Scientist: How does a small helical binder cover an oily patch ringed by charges and exposed backbone? That is the problem this site on a bacterial DUF2203 family protein poses.

The target sequence is: MPFSDFRVFTIEEANALVPKIARLTERTQRRLDALGAPVDGDKDGLDDAARRIIETWARSVLVHGGQPKGVFTVDFRAPDPNLLWCWAPGERAICHRHFTWESFRDRVSISQRDDFWPGRN

The starting minibinder, 63 residues long, is: MKFSKLIVRIMFEVLLKLFLDFLKDYLSSKKKTERSEREYREYVHDMQEFRKQYLKVVKKSNQ

Predicted starting complex, target first:
Amino acid sequence: MPFSDFRVFTIEEANALVPKIARLTERTQRRLDALGAPVDGDKDGLDDAARRIIETWARSVLVHGGQPKGVFTVDFRAPDPNLLWCWAPGERAICHRHFTWESFRDRVSISQRDDFWPGRN
Amino acid sequence: MKFSKLIVRIMFEVLLKLFLDFLKDYLSSKKKTERSEREYREYVHDMQEFRKQYLKVVKKSNQ
Repeated sequence: MPFSDFRVFTIEEANALVPKIARLTERTQRRLDALGAPVDGDKDGLDDAARRIIETWARSVLVHGGQPKGVFTVDFRAPDPNLLWCWAPGERAICHRHFTWESFRDRVSISQRDDFWPGRN
Repeated sequence: MKFSKLIVRIMFEVLLKLFLDFLKDYLSSKKKTERSEREYREYVHDMQEFRKQYLKVVKKSNQ
């Protein structure tokens, strides 16, 4: 079962995976861009091709232990059971996090939360 | 890369399919752990949030 017992990542482990996830995602985006417009109005053929490409991306993310959550966004389970490291295309490292009850839009910079670095003295 | 309406729709459908596969396995399991129940609730939450994003994109396409 691909979703049960998601791998737990330290921030270092998640960061080590980011280059692979980024390359996978960039390849997927290039394949989608190459599809172009429907040929002779064949919208079903375009849909099928896009679906195969996106499904391959989502399953590849799952194989690596990430969680595909939105349009090319990926979460990684943190050691805190309530916390997710999050990644989006263009980000070269894990630099945001959110709680499991929040949405991706509510994610915050890891360095900007007081509860992340309580020793600011 | 700008995400087209096609990509948003197809992504939602793919992730929904993966969620339904997970839900089927979860509901058929005779042994539910605290972790599996938490992951189920989180997954439901995530799909509800993505559905909101999907609906916003569909509505804006009618402008």

Colleague: In the starting model, the binder's first helix lies along target Ile54, Val71 and Phe72, and its second meets Lys69, Arg77 and the loop around Trp101. All structures and binding effects here are computed and would need experiments to confirm them. Each step mutates the best binder so far, the reference.

Scientist: What is the impact of Leu6 to Ala with Arg35 to Gln?

Colleague: Negligible, the model suggests. Leu6, in the first helix, gives up its packing on target Leu46, and Arg35, in the second, loses a hydrogen bond to the backbone of target Phe6. Neither contact looks essential. The reference stays.

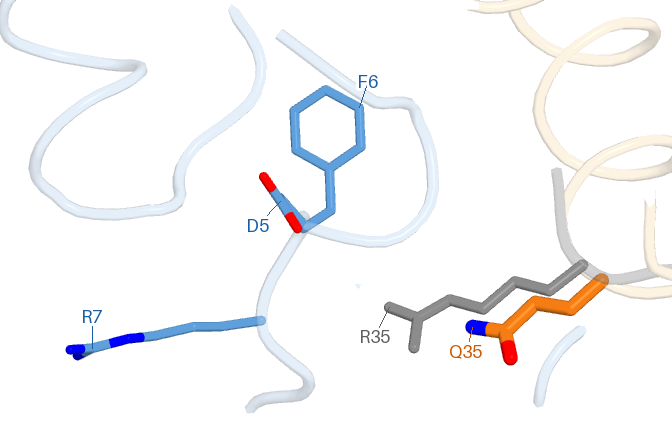
Binder Arg35 to Gln near target Asp5, Phe6 and Arg7, with the old side chain gray, the new one orange and target residues blue. Dashes in these pictures mark polar contacts in a single prediction; only those that persist from model to model count as bonds in the text.

Scientist: Do Arg9 to His and Glu42 to Trp help or hurt?

Colleague: Neither, by prediction, so they are left behind. In the first helix, position 9 loses its salt bridge to target Asp47 but also stops crowding the like charge of Arg51. In the second, Trp42 packs on target Arg77 where glutamate formed a salt bridge. These trades may cancel.

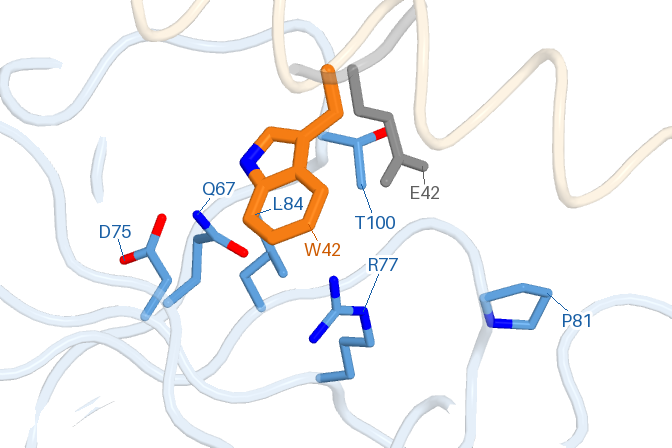
Binder Glu42 to Trp beside target Arg77, Leu84 and Thr100.

Scientist: Are Leu15 to His, Phe22 to Leu and Glu39 to Asp likely to be harmful?

Colleague: No, they are predicted to be neutral, and the reference holds. His15 still lies on the target's Pro68 to Gly70 loop and adds a hydrogen bond to the Gly70 backbone. Leu22, later in the first helix, still packs on target Phe3, and the shorter Asp39 keeps the salt bridge to target Arg77. Most of the chemistry is preserved.

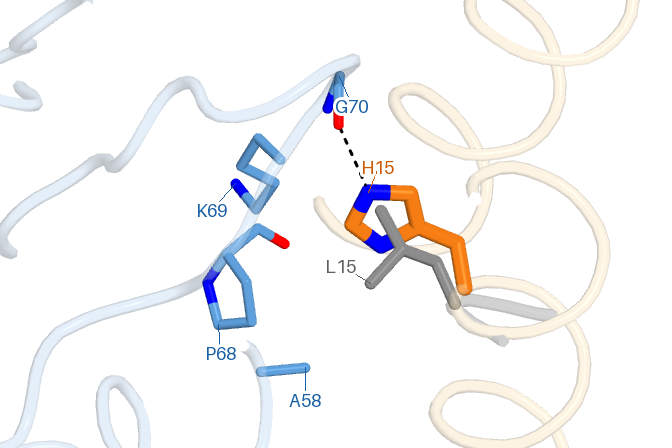
Binder Leu15 to His against target Pro68, Lys69 and Gly70.

Scientist: Are Leu15 to Ile, Leu20 to Lys and Asp46 to Thr an upgrade?

Colleague: No, the prediction is a sideways move, and none is kept. Ile15 stays on target Pro68 and Gly70 but leaves Lys69. Position 20 has no steady target contact either way. Thr46, in the second helix, packs on target Lys69 without aspartate's salt bridge, which suggests that charge pair is dispensable.

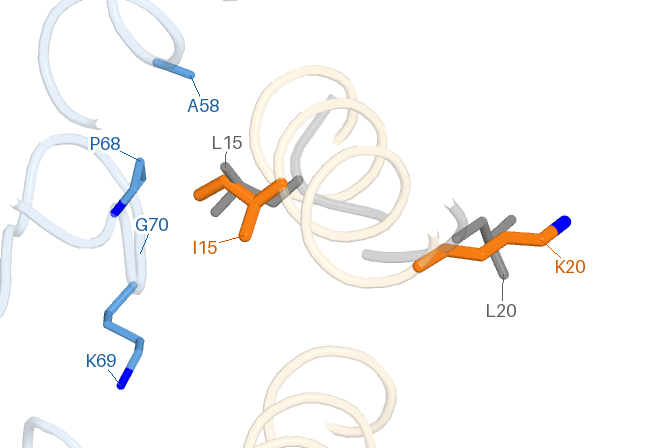
Binder Leu15 to Ile and Leu20 to Lys, with target Pro68, Lys69 and Gly70.

Scientist: Do Glu39 to Lys and Phe50 to Leu reduce affinity?

Colleague: No, predicted affinity rises, and this becomes the reference. Both sit in the second helix. Position 39 abandons its salt bridge to target Arg77, instead hydrogen bonding to the Ser4 backbone and packing on Phe6. Leu50 only grazes target Lys69, where phenylalanine covered Gly70 and Val71. Lysine's long reach may suit the target's N-terminal loop, but the two mutations' effects cannot be separated.

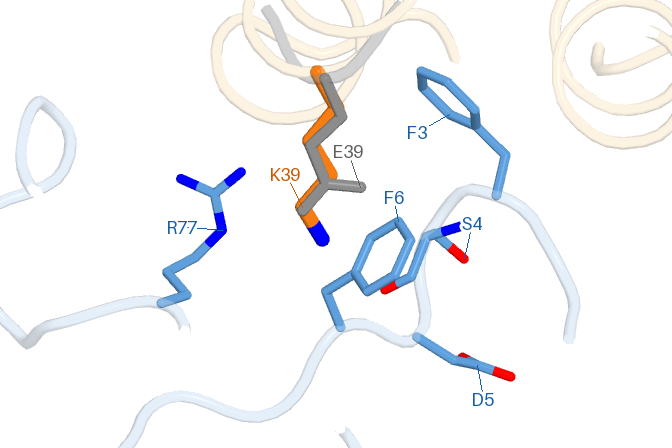
Binder Glu39 to Lys among target Ser4, Phe6 and Arg77.

Scientist: With Phe3 to Ile, Ile7 to Val and Ser29 to Glu, does it bind more tightly?

Colleague: Yes, in the model, and all three carry forward. Ile3, in the opening loop, keeps target Val71 but lets go of Phe72. Val7, in the first helix, still packs on target Leu32 and Phe72. Glu29, between the helices, brushes target Phe3, where serine had no steady contact. These contacts do not explain the gain.

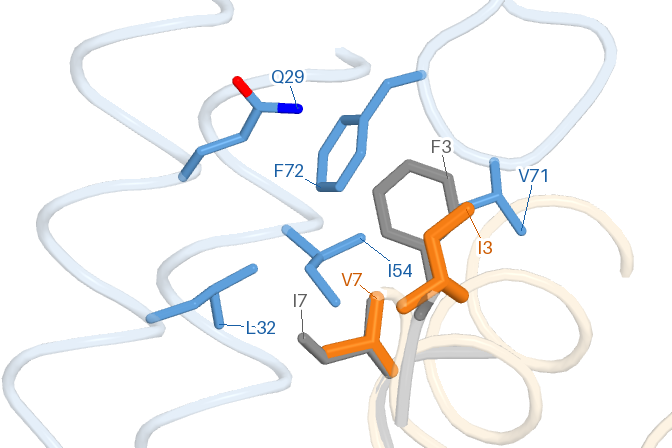
Binder Ile7 to Val and Phe3 to Ile near target Leu32, Val71 and Phe72.

Scientist: How would you describe the effect of Ile3 to Tyr, Val8 to Ile and Leu50 to Gln?

Colleague: Strongly negative, as predicted, so they are dropped. Tyr3 adds a hydrogen bond to target Gln29 and packing on Phe72, while position 8 still just skims Val71. Gln50, replacing a lightly touching leucine, packs on target Lys69 and Phe104 and hydrogen bonds to Thr73. But the binder shifts, parting its Val7 from target Phe72 and its Glu42 from target Arg77. The new contacts may come at the expense of the overall fit.

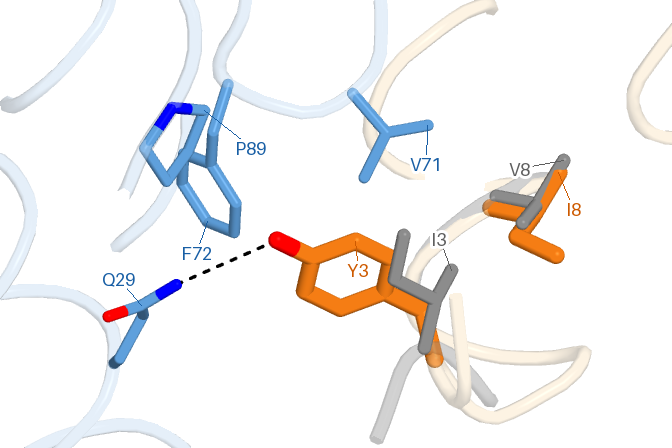
Binder Ile3 to Tyr and Val8 to Ile near target Gln29, Val71 and Phe72.

Scientist: Do Val7 to Asp, Leu18 to Gln and Asp46 to Asn hurt or help?

Colleague: They hurt predicted binding badly, and the reference stands. Asp7 loses valine's packing on target Leu32 and Phe72, making only glancing contacts. Gln18, in the first helix, keeps target Leu62 but loses Met1. Asn46 stays on target Lys69 without the salt bridge, a loss tolerated earlier with threonine. I suspect Asp7 most, since stripping water from a charge in oily surroundings is costly.

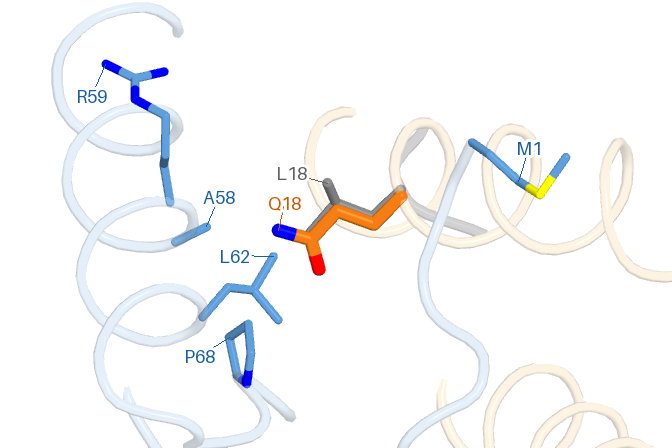
Binder Leu18 to Gln near target Met1 and Leu62.

Scientist: Would Met1 to Phe, Val7 to Ile and Ser61 to Glu be harmful?

Colleague: No, they are expected to be neutral, and the reference is unchanged. At the binder's tip, Phe1 keeps methionine's contacts with target Gln29 and Leu32 and adds Asp33 and Phe72. Ile7 packs on the same residues as valine, and position 61, ending the second helix, stays clear of the target. The wider coverage brings no evident gain here.

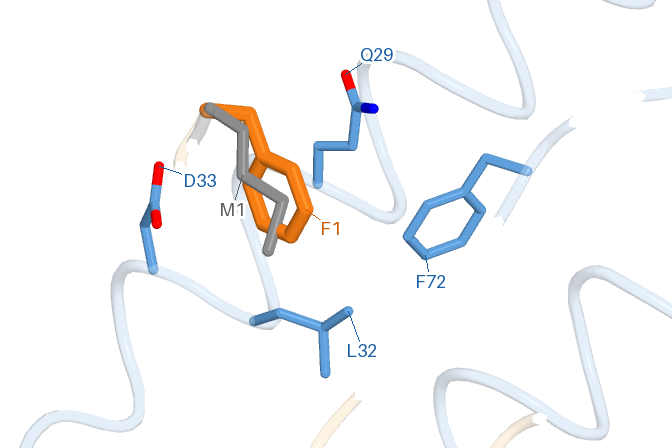
Binder Met1 to Phe beside target Gln29, Leu32, Asp33 and Phe72.

Scientist: Do Arg9 to His, Ile10 to Ser and Arg35 to Ile improve on the reference?

Colleague: No, they are a predicted downgrade and are discarded. His9 again loses target Asp47, and Ile35 loses target Phe6. Ile10, in the first helix, spans target Ala50, Arg51 and Ile54, but serine reaches only Ala50. Similar losses at 9 and 35 were tolerated before, so the missing nonpolar bulk at 10 is the likeliest cause.

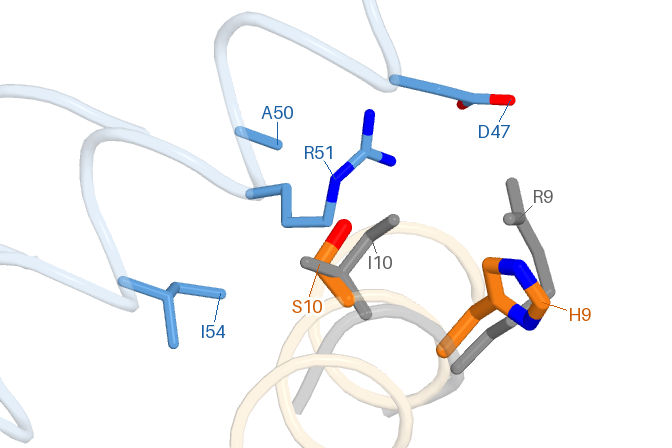
Binder Ile10 to Ser and Arg9 to His facing target Asp47, Ala50, Arg51 and Ile54.

Scientist: Do Met11 to Phe, Leu15 to Gln and Asp46 to Thr lower affinity?

Colleague: No, computed affinity increases, giving a new reference. Phe11, in the first helix, takes methionine's place against target Ile54, Trp57, Val71 and Phe72, where a rigid ring plausibly fits well. Gln15 gives up packing on target Lys69 and hydrogen bonds to the Pro68 backbone. Thr46 swaps the salt bridge to target Lys69 for a hydrogen bond. Thr46 appeared in a neutral step earlier, which hints at the other two without isolating either.

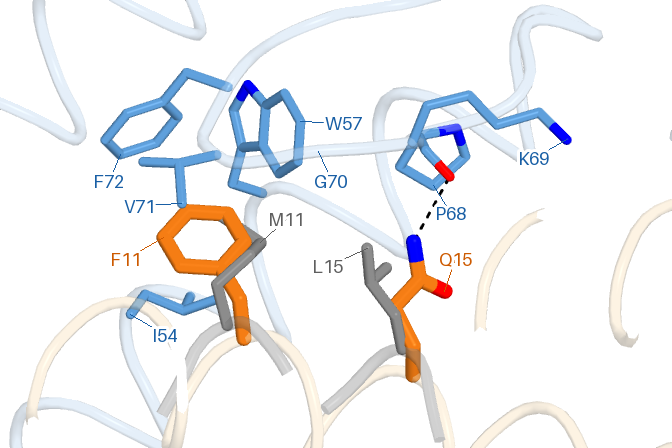
Binder Met11 to Phe and Leu15 to Gln with target Ile54, Trp57, Pro68, Val71 and Phe72.

Scientist: Is binding tighter with Arg9 to Tyr, Gln15 to Leu and Lys39 to Leu?

Colleague: No, modelled binding is weaker, so we keep the reference. Tyr9 loses the salt bridge to target Asp47. Leu15 packs on target Pro68 and Lys69 but cannot form glutamine's hydrogen bond. Leu39 rests on target Ser4, giving up lysine's packing on Phe6 and the salt bridge it makes to Asp5 in this reference. Removing these polar partners together may be too much.

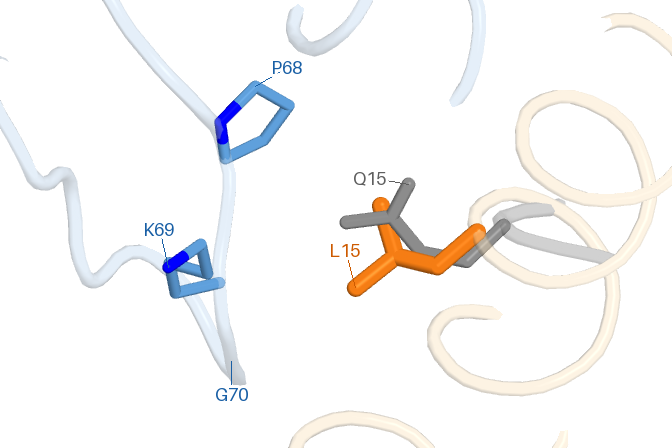
Binder Gln15 to Leu beside target Pro68, Lys69 and Gly70.

Scientist: What impact do Lys17 to His, Arg38 to Trp and Lys56 to Phe have?

Colleague: Most likely negligible, by prediction, and none is retained. His17, in the first helix, replaces a salt bridge to target Glu55 with a hydrogen bond. In the second, Trp38 keeps target Phe6 and Arg77 and adds Gln67, but loses a hydrogen bond to the Pro81 backbone. Phe56 makes no steady contact. Each mutation removes a positive charge near a target arginine, which may offset the losses.

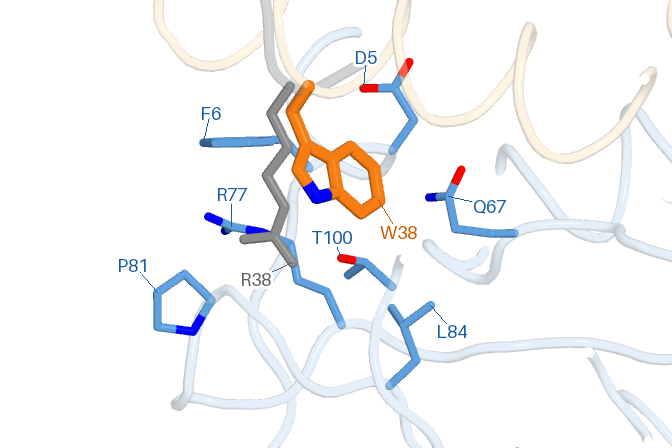
Binder Arg38 to Trp among target Phe6, Gln67, Arg77 and Pro81.

Scientist: Do Val14 to Asn and His45 to Lys help or hurt?

Colleague: They are predicted to hurt, and the reference remains. Val14, in the first helix, packs on target Arg51, Ile54 and Glu55, whereas polar asparagine makes only faint contact. His45, in the second, hydrogen bonds to target Lys69 and the backbone of Thr100 and Glu102; lysine simply packs on Trp101 and Glu102. The binder also shifts, so blame is hard to assign.

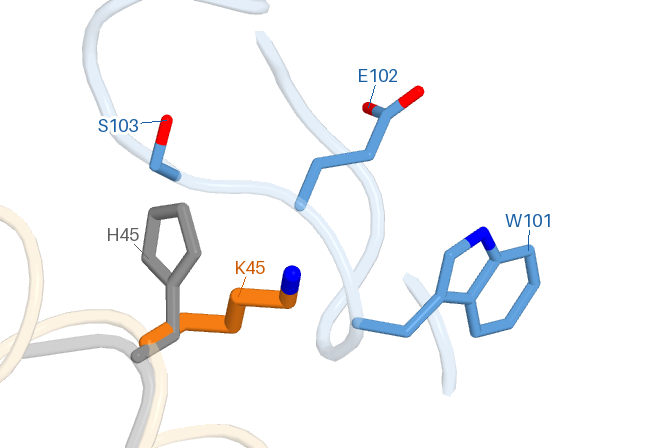
Binder His45 to Lys near target Trp101, Glu102 and Ser103, with the old binder laid onto the new pose.

Scientist: Are Glu13 to Ile, Glu49 to Gln and Lys52 to Arg likely to do harm?

Colleague: Yes, the model indicates harm, and they are set aside. Ile13, in the first helix, loses the salt bridge to target Arg51. In the second, Gln49 loses hydrogen bonds to target Ser103 and the Phe104 backbone. Position 52 goes from brushing target Ser103 to placing its charge near Arg107. These arginine-bearing edges seem to prefer acidic partners.

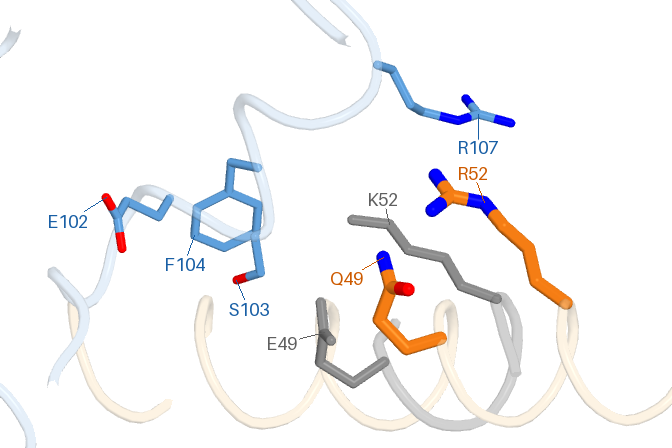
Binder Glu49 to Gln and Lys52 to Arg near target Ser103, Phe104 and Arg107.

Scientist: Are Met1 to Phe, Val7 to Ile and His45 to Val an upgrade?

Colleague: Yes, a predicted upgrade, and they are kept. Where methionine now touches only target Leu32, Phe1 adds Gln29, Phe72 and a backbone hydrogen bond to Asp33. Position 7 moves from target Val71 to Leu32 and Ile54. Val45 packs on target Trp101 and Glu102 without histidine's hydrogen bonds, so their loss alone probably does not explain the Lys45 result. Phe1 and Ile7 were in a neutral step before, so either Val45 or the changed background may matter.

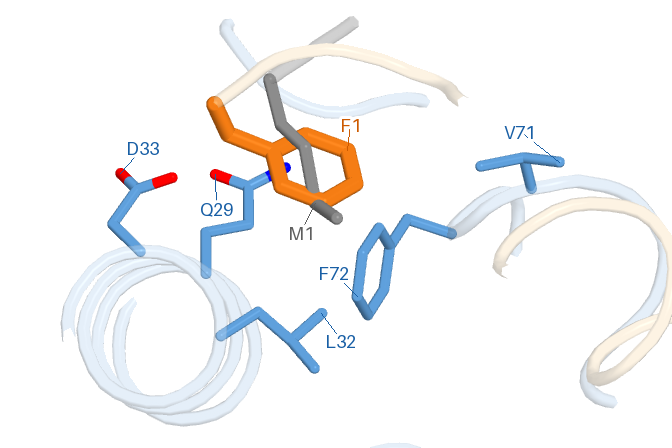
Binder Met1 to Phe against target Gln29, Leu32, Asp33 and Phe72.

Scientist: Which design is best overall?

Colleague: That last one, predicted to bind far better than the start, with a confidently modelled interface.

Its sequence is: FKISKLIVRIFFEVQLKLFLDFLKDYLSEKKKTERSERKYREYVVTMQELRKQYLKVVKKSNQ

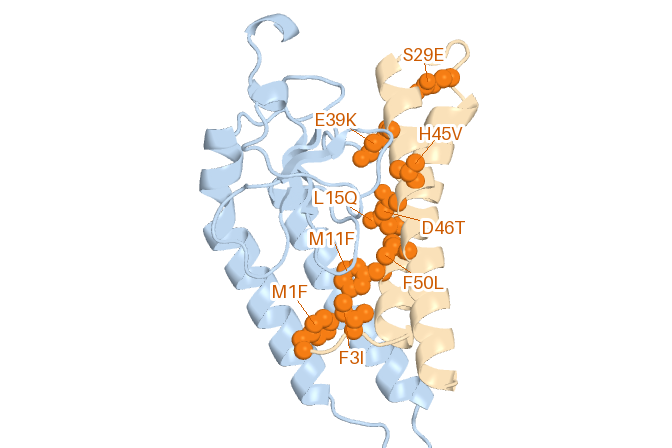
The final complex, with the target pale blue, the binder pale orange and side chains that differ from the start as orange spheres.

Scientist: So what does this target want from a binder?

Colleague: The predictions favor a nonpolar core, with binder Phe1, Ile3, Ile7, Ile10 and Phe11 covering the patch around target Leu32, Ile54, Trp57, Val71 and Phe72. Along the second helix, they favor the modest side chains of Val45, Thr46 and Leu50. At the rim they favor matched polar partners: binder Glu13 for target Arg51, Gln15 for the Pro68 backbone, Lys39 near Asp5, and Glu49 for the Ser103 to Arg105 loop.

Because the mutations came in groups, individual roles remain inferences. Still, the predictions argue against a charge at position 7, small polar residues at 10 or 14, stripping several polar rim contacts at once, and adding contacts that displace the binder.